# Substitutions in a minibinder against a KilA-N domain

The target is a KilA-N DNA-binding domain-containing protein, and the sequence used here may be just one domain of it. The binding site combines short helical stretches with neighbouring loops, and an 84-residue minibinder meets it mainly through its first and fourth helices. All structures and binding changes described here are computed predictions, unconfirmed by measurement.

Target sequence: MTTQVSVETLSTITYKQIPVITTELLAHLYGTEAICIRQNHHENKGRFIEEKHFFKLEGETLREFKHRVAFNYSVKIARNVRSLILWTERGAARHAKMLETDRA

Starting binder: SDDEEFDALVVLAKFFIQFARGSGNETLERLIRQLLEILRAARRGDVDAALAALSRVESSSDDPILQRLSERVRAFIERRRRRQ

In silico complex, binder last:
């Protein structure tokens, strides 16, 4: 089966009515790897505020979210993941600032 | 793959269109929508037209999100051009 996805059928996702993207997409925007985004978050936990910069979904909340976005081509969530970070624009911008200062 | 990179760039553009619209930044919204058209042109093989349009978008605003998106779009187009 060949699925053709056009610009018009690709959609974004929201969480609590706020547009969000995955760590993989955020890494792509900044020309880096998802592990680098995760490391930056980990090393700077005090600078990222839940519900402002990101949402962390786990347990039943994650299961409900996966069900809600099951048919969204834009969302790729590994079947066995136990937690998921969704980044808001504010979170994306904060990562950009930190990654920019790491460039020599 | 090219298909996965194209899809990622489209989703990123749409994500930031939502923020530009929500903040009332009509100029930024318009410029990011032009990036979507540039991506379509590049996928069709209109690489020279896509690069010319991209240069105009890059010069139209200093917005850092627009500049980062434009960098990713440029890299995508240049990879396709080098393979021709």
């Amino acid at each position: 089966m060949t699925t053709q996805v056009s610009v018009e059928t690709l959609s974004t996702i929201t969480y609590k009515q706020i547009p969000v993207i995955t760590t993989e997409l955020l890494a792509h925007l900044y020309g880096t790897e998802a592990i680098c985004i995760r490391q930056n978050h980990h090393e700077n936990k005090g600078r990222f505020i839940e519900e402002k910069h990101f949402f962390k979904l786990e347990g039943e909340t994650l299961r409900e979210f996966k069900h809600r976005v099951a048919f969204n081509y834009s969302v790729k969530i590994a079947r066995n993941v136990r937690s998921l970070i969704l980044w808001t624009e504010r979170g994306a911008a904060r990562h950009a600032k930190m990654l920019e200062t790491d460039r020599a | 793959s090219d298909d996965e990179e194209f899809d990622a760039l489209v989703v990123l553009a749409k994500f930031f269109i939502q923020f530009a619209r929500g903040s009332g930044n009509e100029t930024l919204e318009r410029l990011i929508r032009q990036l979507l058209e540039i991506l379509r042109a590049a996928r069709r093989g209109d690489v020279d037209a896509a690069l010319a349009a991209l240069s105009r978008v890059e010069s139209s605003s200093d917005d850092p999100i627009l500049q980062r998106l434009s960098e990713r779009v440029r890299a995508f187009i240049e990879r396709r051009r080098r393979r021709q």

Each mutant is made from, and compared with, the best design so far.

## Arginine in place of Glu71

Glu71, on binder helix 4, has no steady target contact in the starting design. Following its substitution with arginine, predicted binding is essentially unaltered, and the starting design stays. The arginine finds no partner either, which probably explains why the charge reversal matters little.

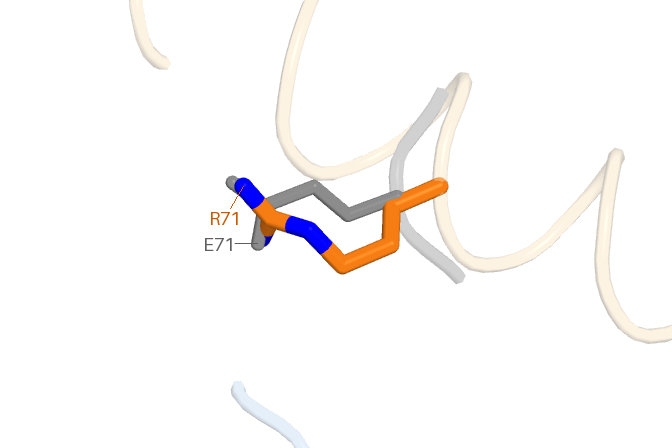
Arginine in place of binder Glu71, with the old side chain gray and the new one orange; target residues, blue in these close-ups, are too distant to appear. Only one of the repeated predictions is pictured each time, with dashes for its possible hydrogen bonds; some don't hold up in repeat predictions, and the text doesn't count them.

## Serine in place of Phe19

Phe19, on binder helix 1, rests against the target's Glu89. Predicted affinity increases with serine here, and this mutant becomes the best design so far. Serine touches the same glutamate, so the contacts alone do not explain the gain. A small polar group may suit a carboxylate neighbour better than a bulky hydrophobic ring does.

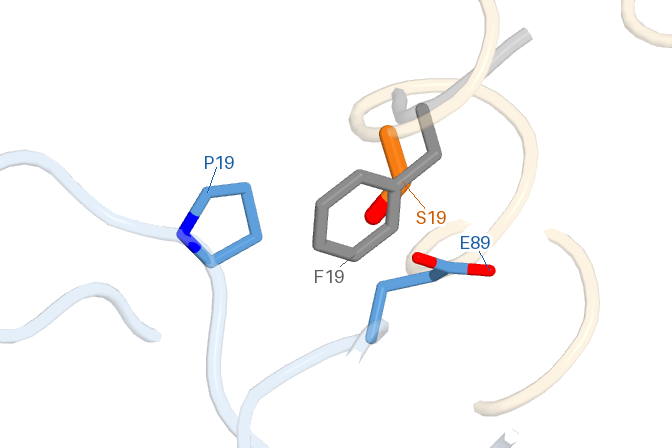
Serine in place of binder Phe19, with target Pro19 and Glu89.

## Phenylalanine in place of Arg72

Arg72, on binder helix 4, hydrogen-bonds to the backbone of target His28 and lies against target Leu29 and Gly31. Consider phenylalanine here, which is predicted to worsen binding greatly and is not kept. The mutant has no reliable modelled pose. A rigid ring probably cannot replace a flexible side chain that both packs and donates a hydrogen bond.

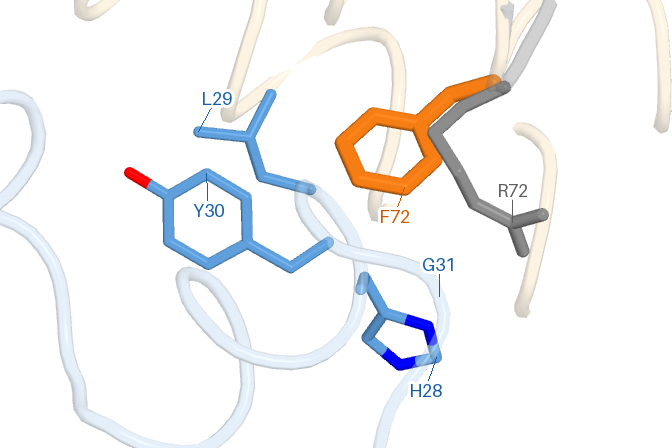
Phenylalanine in place of binder Arg72, overlaid on the earlier pose, with target His28, Leu29, Tyr30 and Gly31.

## Threonine in place of Val10

Binder Val10, on helix 1, touches the target's Val7 and Leu10. With threonine substituted, modelled binding is about the same, and valine stays. Threonine keeps the Val7 contact but loses Leu10, while binder Phe16 picks up target Ala92. Its valine-like shape likely makes the swap tolerable.

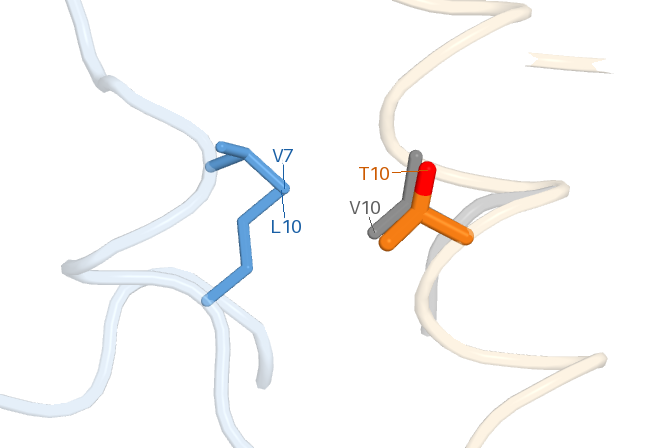
Threonine in place of binder Val10, with target Val7 and Leu10.

## Aspartate in place of Glu71

In the best design so far, binder Glu71 forms a salt bridge with target Arg103. Predicted affinity is maintained with aspartate, which is not adopted. The shorter side chain makes no steady contact, suggesting that the salt bridge contributes little.

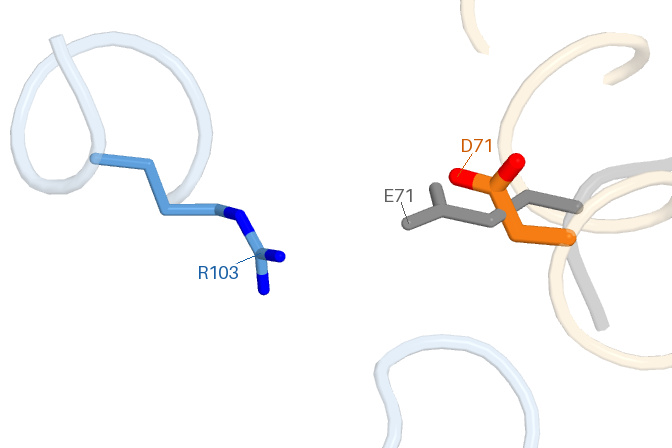
Aspartate in place of binder Glu71, with target Arg103.

## Methionine in place of Asp3

Asp3, near the start of binder helix 1, has no steady hold on the target. Methionine here tends to leave predicted binding alone and is not carried forward. It also makes no lasting contact, so the position seems peripheral.

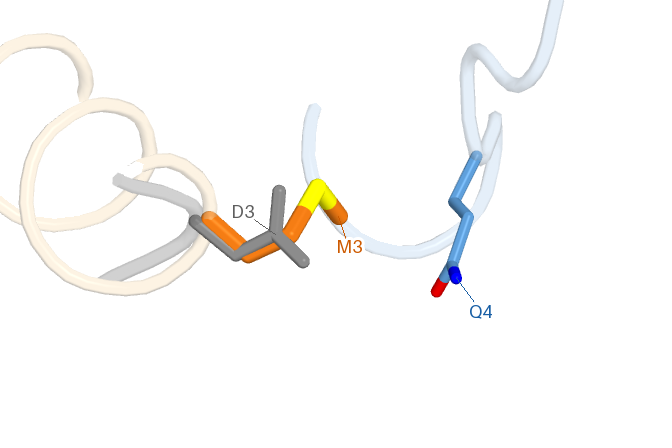
Methionine in place of binder Asp3, with target Gln4.

## Leucine in place of Val10, tyrosine in place of Arg72

Binder Val10 packs against target Val7 and Leu10, while binder Arg72 bonds to the target's His28 backbone and touches Leu29 and Gly31. Following both substitutions, predicted binding is sharply reduced, and neither is kept. The leucine only grazes target Leu10. The tyrosine rests on target His28 and Leu29 without the backbone bond, and binder Ala8 loses its contact with His28. The earlier phenylalanine result points toward position 72, but the leucine may contribute too.

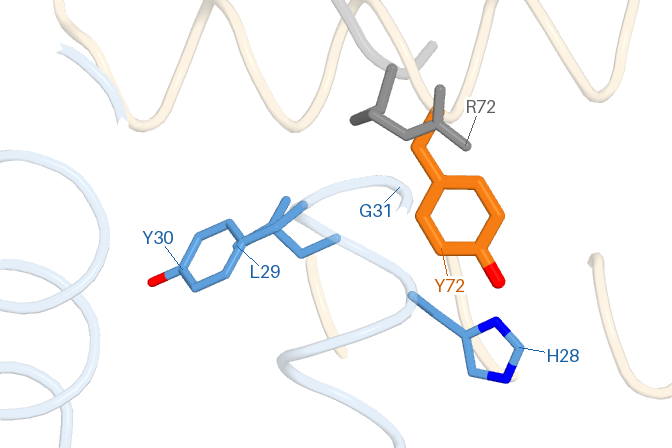
Tyrosine in place of binder Arg72, with target His28, Leu29, Tyr30 and Gly31.

## Tyrosine in place of Leu12

Leu12, on binder helix 1, sits against the target's Leu25, His28 and Leu29. Computed affinity decreases steeply with tyrosine, so leucine stays. Tyrosine reaches target Ile21 and hydrogen-bonds to His28 and the backbones of Leu25 and Leu29. However, binder Ala8, Val10 and Val11 lose their contacts with target His28, Leu10 and Leu25, respectively. The larger ring probably displaces helix 1, costing more than the new bonds return.

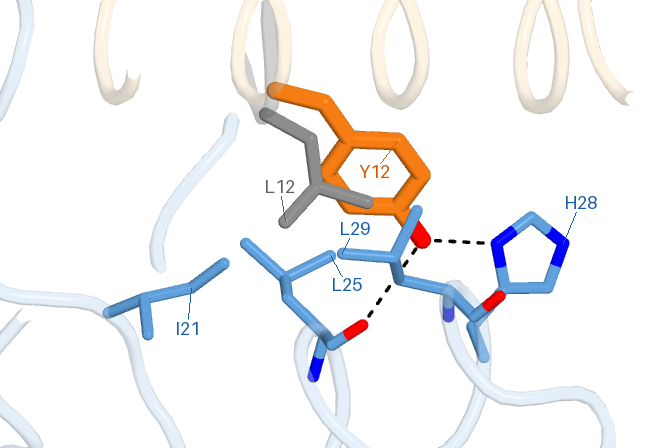
Tyrosine in place of binder Leu12, with target Ile21, Leu25, His28 and Leu29.

## Asparagine in place of Phe15

Phe15, on binder helix 1, nestles among target Pro19, Val20, Ile21, Thr88 and Glu89. Consider asparagine here, which worsens predicted binding and is set aside. It still touches target Pro19 and Ile21 and bonds to the Val20 backbone, but no longer reaches Thr88 or Glu89. That bond apparently only partly makes up for the ring's broad packing surface.

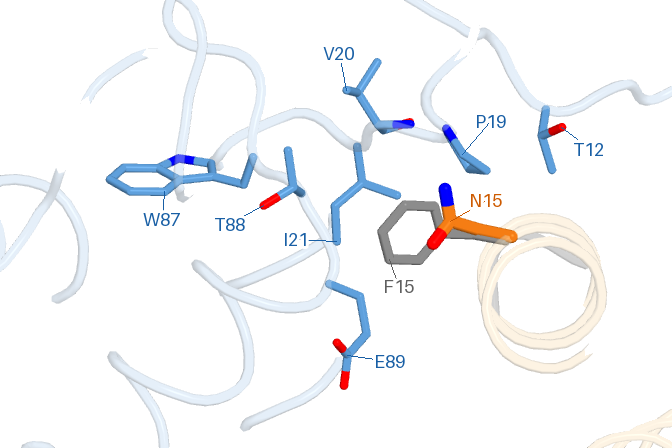
Asparagine in place of binder Phe15, with target residues including Pro19, Val20, Ile21, Thr88 and Glu89.

## Isoleucine in place of Phe15, aspartate in place of Glu71

Binder Phe15 occupies the pocket around target Ile21, and binder Glu71 pairs with target Arg103. Following these substitutions, predicted binding is greatly reduced, and both are dropped. No dependable pose emerges. Aspartate alone changes little, so isoleucine is the likely cause, perhaps because its short, branched side chain cannot cover the same surface as a ring.

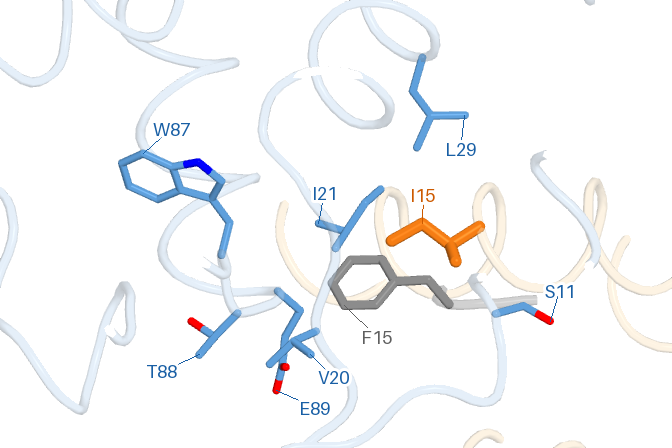
Isoleucine in place of binder Phe15, with target residues including Val20, Ile21, Thr88 and Glu89.

## Arginine in place of Leu69

Leu69, on binder helix 4, contacts the target's Leu29. Predicted affinity falls a long way with arginine, and leucine is retained. The mutant cannot be placed on the target with confidence. Binder Leu12 and Phe16 also converge on Leu29, so the substitution probably forces a charge into a hydrophobic cluster.

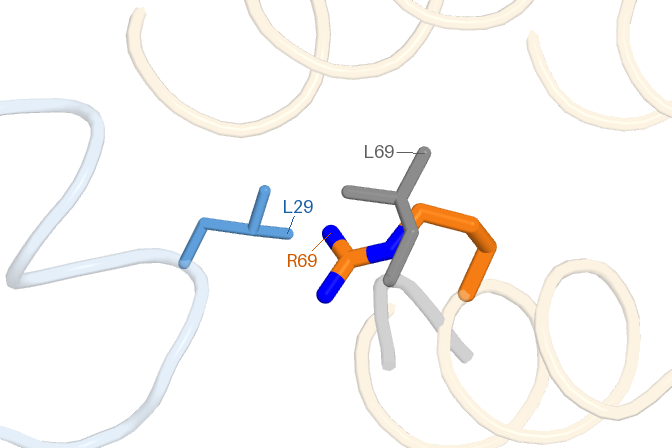
Arginine in place of binder Leu69, with target Leu29.

## Leucine in place of Ile65

Ile65, on binder helix 4, only brushes target Leu29, Tyr30 and Ala96. Leucine here improves predicted binding, giving a new best design so far. It packs against target Tyr30, Glu89 and Ala93. Branching farther from the backbone likely lets it reach a surface that isoleucine hardly engages.

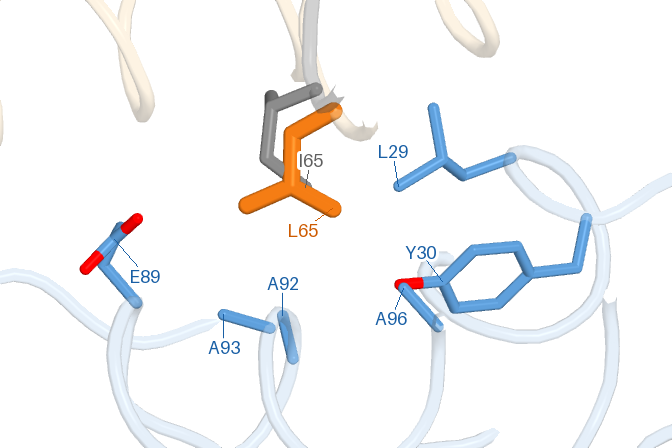
Leucine in place of binder Ile65, with target residues including Tyr30, Glu89 and Ala93.

## Tyrosine in place of Phe16

Phe16, on binder helix 1, lies against target Leu29 and Glu89. With tyrosine substituted, modelled binding is much reduced, so phenylalanine stays. The ring keeps both contacts, binder Leu65 loses target Glu89, and binder Arg72 gains a bond to the target's His28 backbone. These shifts hardly explain so large a drop, though the hydroxyl may be difficult to bury here.

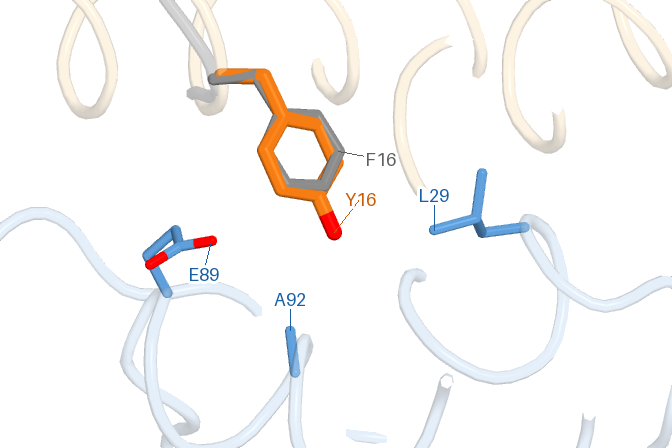
Tyrosine in place of binder Phe16, with target Leu29, Glu89 and Ala92.

## Glutamine in place of Leu65

Binder Leu65 touches target Tyr30, Glu89 and Ala93. Predicted affinity holds about level with glutamine, and leucine remains. Glutamine trades the packing for a hydrogen bond to target Tyr30, while binder Arg68 loses contact with target Leu29. The position seems to accept either polar or nonpolar contact, provided the side chain reaches the target.

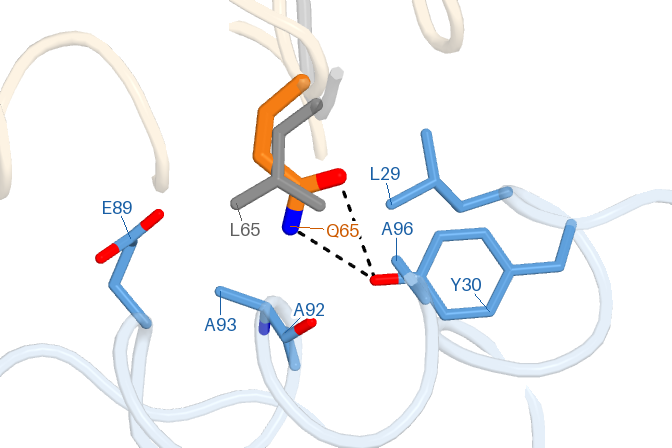
Glutamine in place of binder Leu65, with target residues including Tyr30, Glu89 and Ala93.

## Leucine in place of Phe15

Binder Phe15 spans the pocket from target Pro19 to Glu89. Consider leucine here, which is expected to worsen binding severely and is not kept. The modelled pose is again uncertain. Hydrophobicity alone appears insufficient, and the ring's size and flatness probably matter. Asparagine may fare less badly because it can bond to the target backbone.

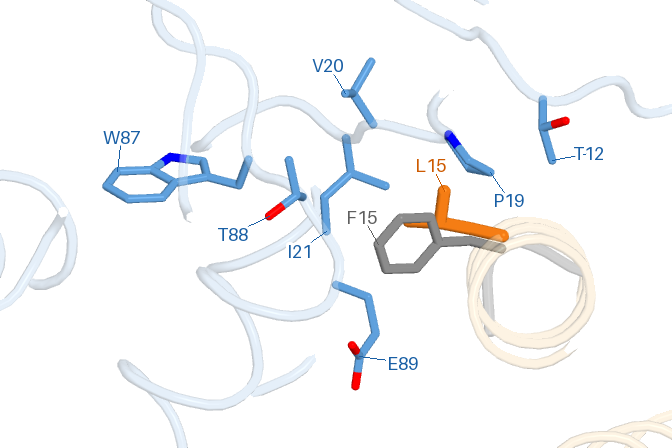
Leucine in place of binder Phe15, with target residues including Pro19, Val20, Ile21, Thr88 and Glu89.

## Phenylalanine in place of Leu12, asparagine in place of Leu65

Binder Leu12 rests on target Leu25 and Leu29, and binder Leu65 on target Tyr30, Glu89 and Ala93. Following the paired substitutions, predicted binding is far weaker, and neither is adopted. Phenylalanine adds contact with target His28. Asparagine bonds to target Glu89 and the Ala93 backbone but leaves Tyr30, and binder Asp63 comes close to the similarly charged Glu89. On helix 1, binder Phe6 loses target Val7, while binder Asp7 and Val10 lose target Leu10. This recalls the disturbance from tyrosine at position 12, although the two substitutions cannot be separated.

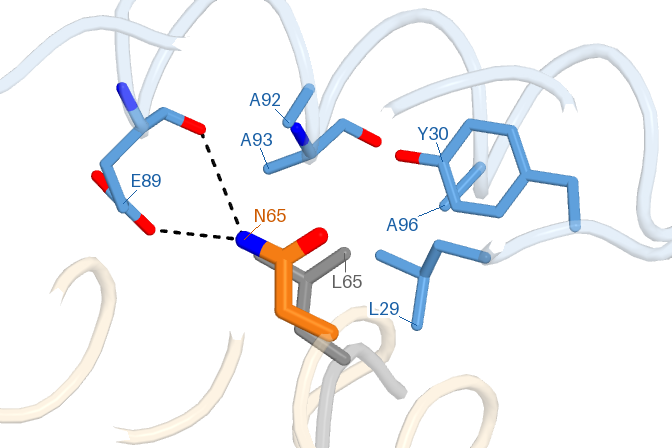
Asparagine in place of binder Leu65, with target residues including Tyr30, Glu89, Ala92 and Ala93.

## Isoleucine in place of Phe15, tryptophan in place of Arg68

Binder Phe15 fills the pocket around target Ile21. Arg68, on binder helix 4, touches target Leu29 and Tyr30 and lies against the like charge of Arg103. Computed affinity decreases sharply with the two substitutions, and both are discarded. There is no trustworthy pose to inspect. Losing the Phe15 ring could account for the result, leaving the effect of tryptophan unknown.

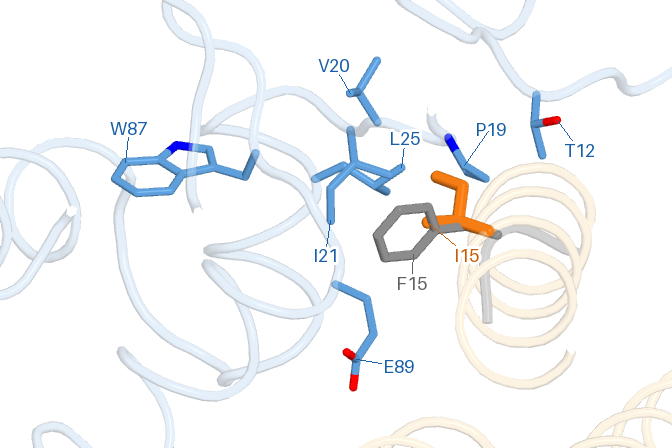
Isoleucine in place of binder Phe15, overlaid on the earlier pose, with target residues including Pro19, Val20, Ile21 and Glu89.

## Glutamate in place of Asp3, methionine in place of Val11

In the best design so far, binder Asp3 hydrogen-bonds to target Gln4, and Val11, also on helix 1, touches target Leu25 and Ser74. Together, these substitutions improve predicted binding, and both are carried forward. Glutamate makes no steady contact, whereas methionine keeps valine's partners and extends to target Val7. Binder Asp7 and Val10 shift from target Leu10 to Val7 and Glu8, respectively, and binder Leu12 gains target His28. Methionine's flexible reach is a plausible cause, but neither substitution is tested alone.

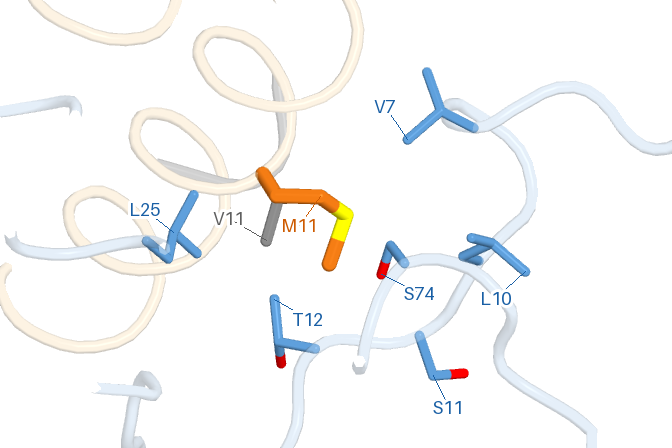
Methionine in place of binder Val11, with target residues including Val7, Leu25 and Ser74.

## What this target wants from a binder

The best design overall carries Glu3, Met11, Ser19 and Leu65. It is predicted to bind far better than the starting design, and its interface is modelled with confidence.

Final binder: SDEEEFDALVMLAKFFIQSARGSGNETLERLIRQLLEILRAARRGDVDAALAALSRVESSSDDPLLQRLSERVRAFIERRRRRQ

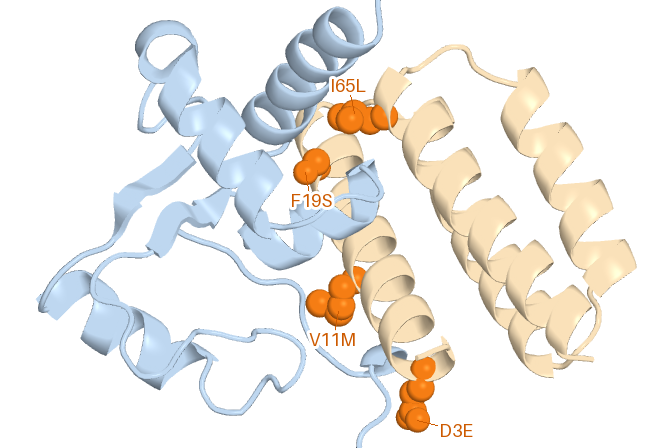
The final complex, with the target pale blue, the binder pale orange and the side chains that differ from the start as orange spheres.

The predictions favor a closely fitted hydrophobic centre. Binder position 15 calls for phenylalanine in the pocket around target Ile21, while Leu12, Phe16 and Leu69 gather around target Leu29. Arginine is preferred at binder position 72, where it can bond to the target's His28 backbone. The final model also has binder Lys14 bonding to the backbone of target Val7, Glu8 and Leu10, and binder Glu5, Gln18 and Arg40 pairing with target His28, Thr12 and Glu8, though none of these binder positions is varied.

Around that centre, the predictions favor a small polar serine at binder position 19, leucine or glutamine at 65, and, more tentatively, methionine at 11. Positions 3 and 71 appear tolerant, and position 10 accepts threonine. The predictions argue against aromatic rings at 12 or 72, aliphatic or small polar replacements at 15, an added hydroxyl at 16 and a positive charge at 69. Extra hydrogen bonds do not appear to pay when they disturb the packing of helix 1.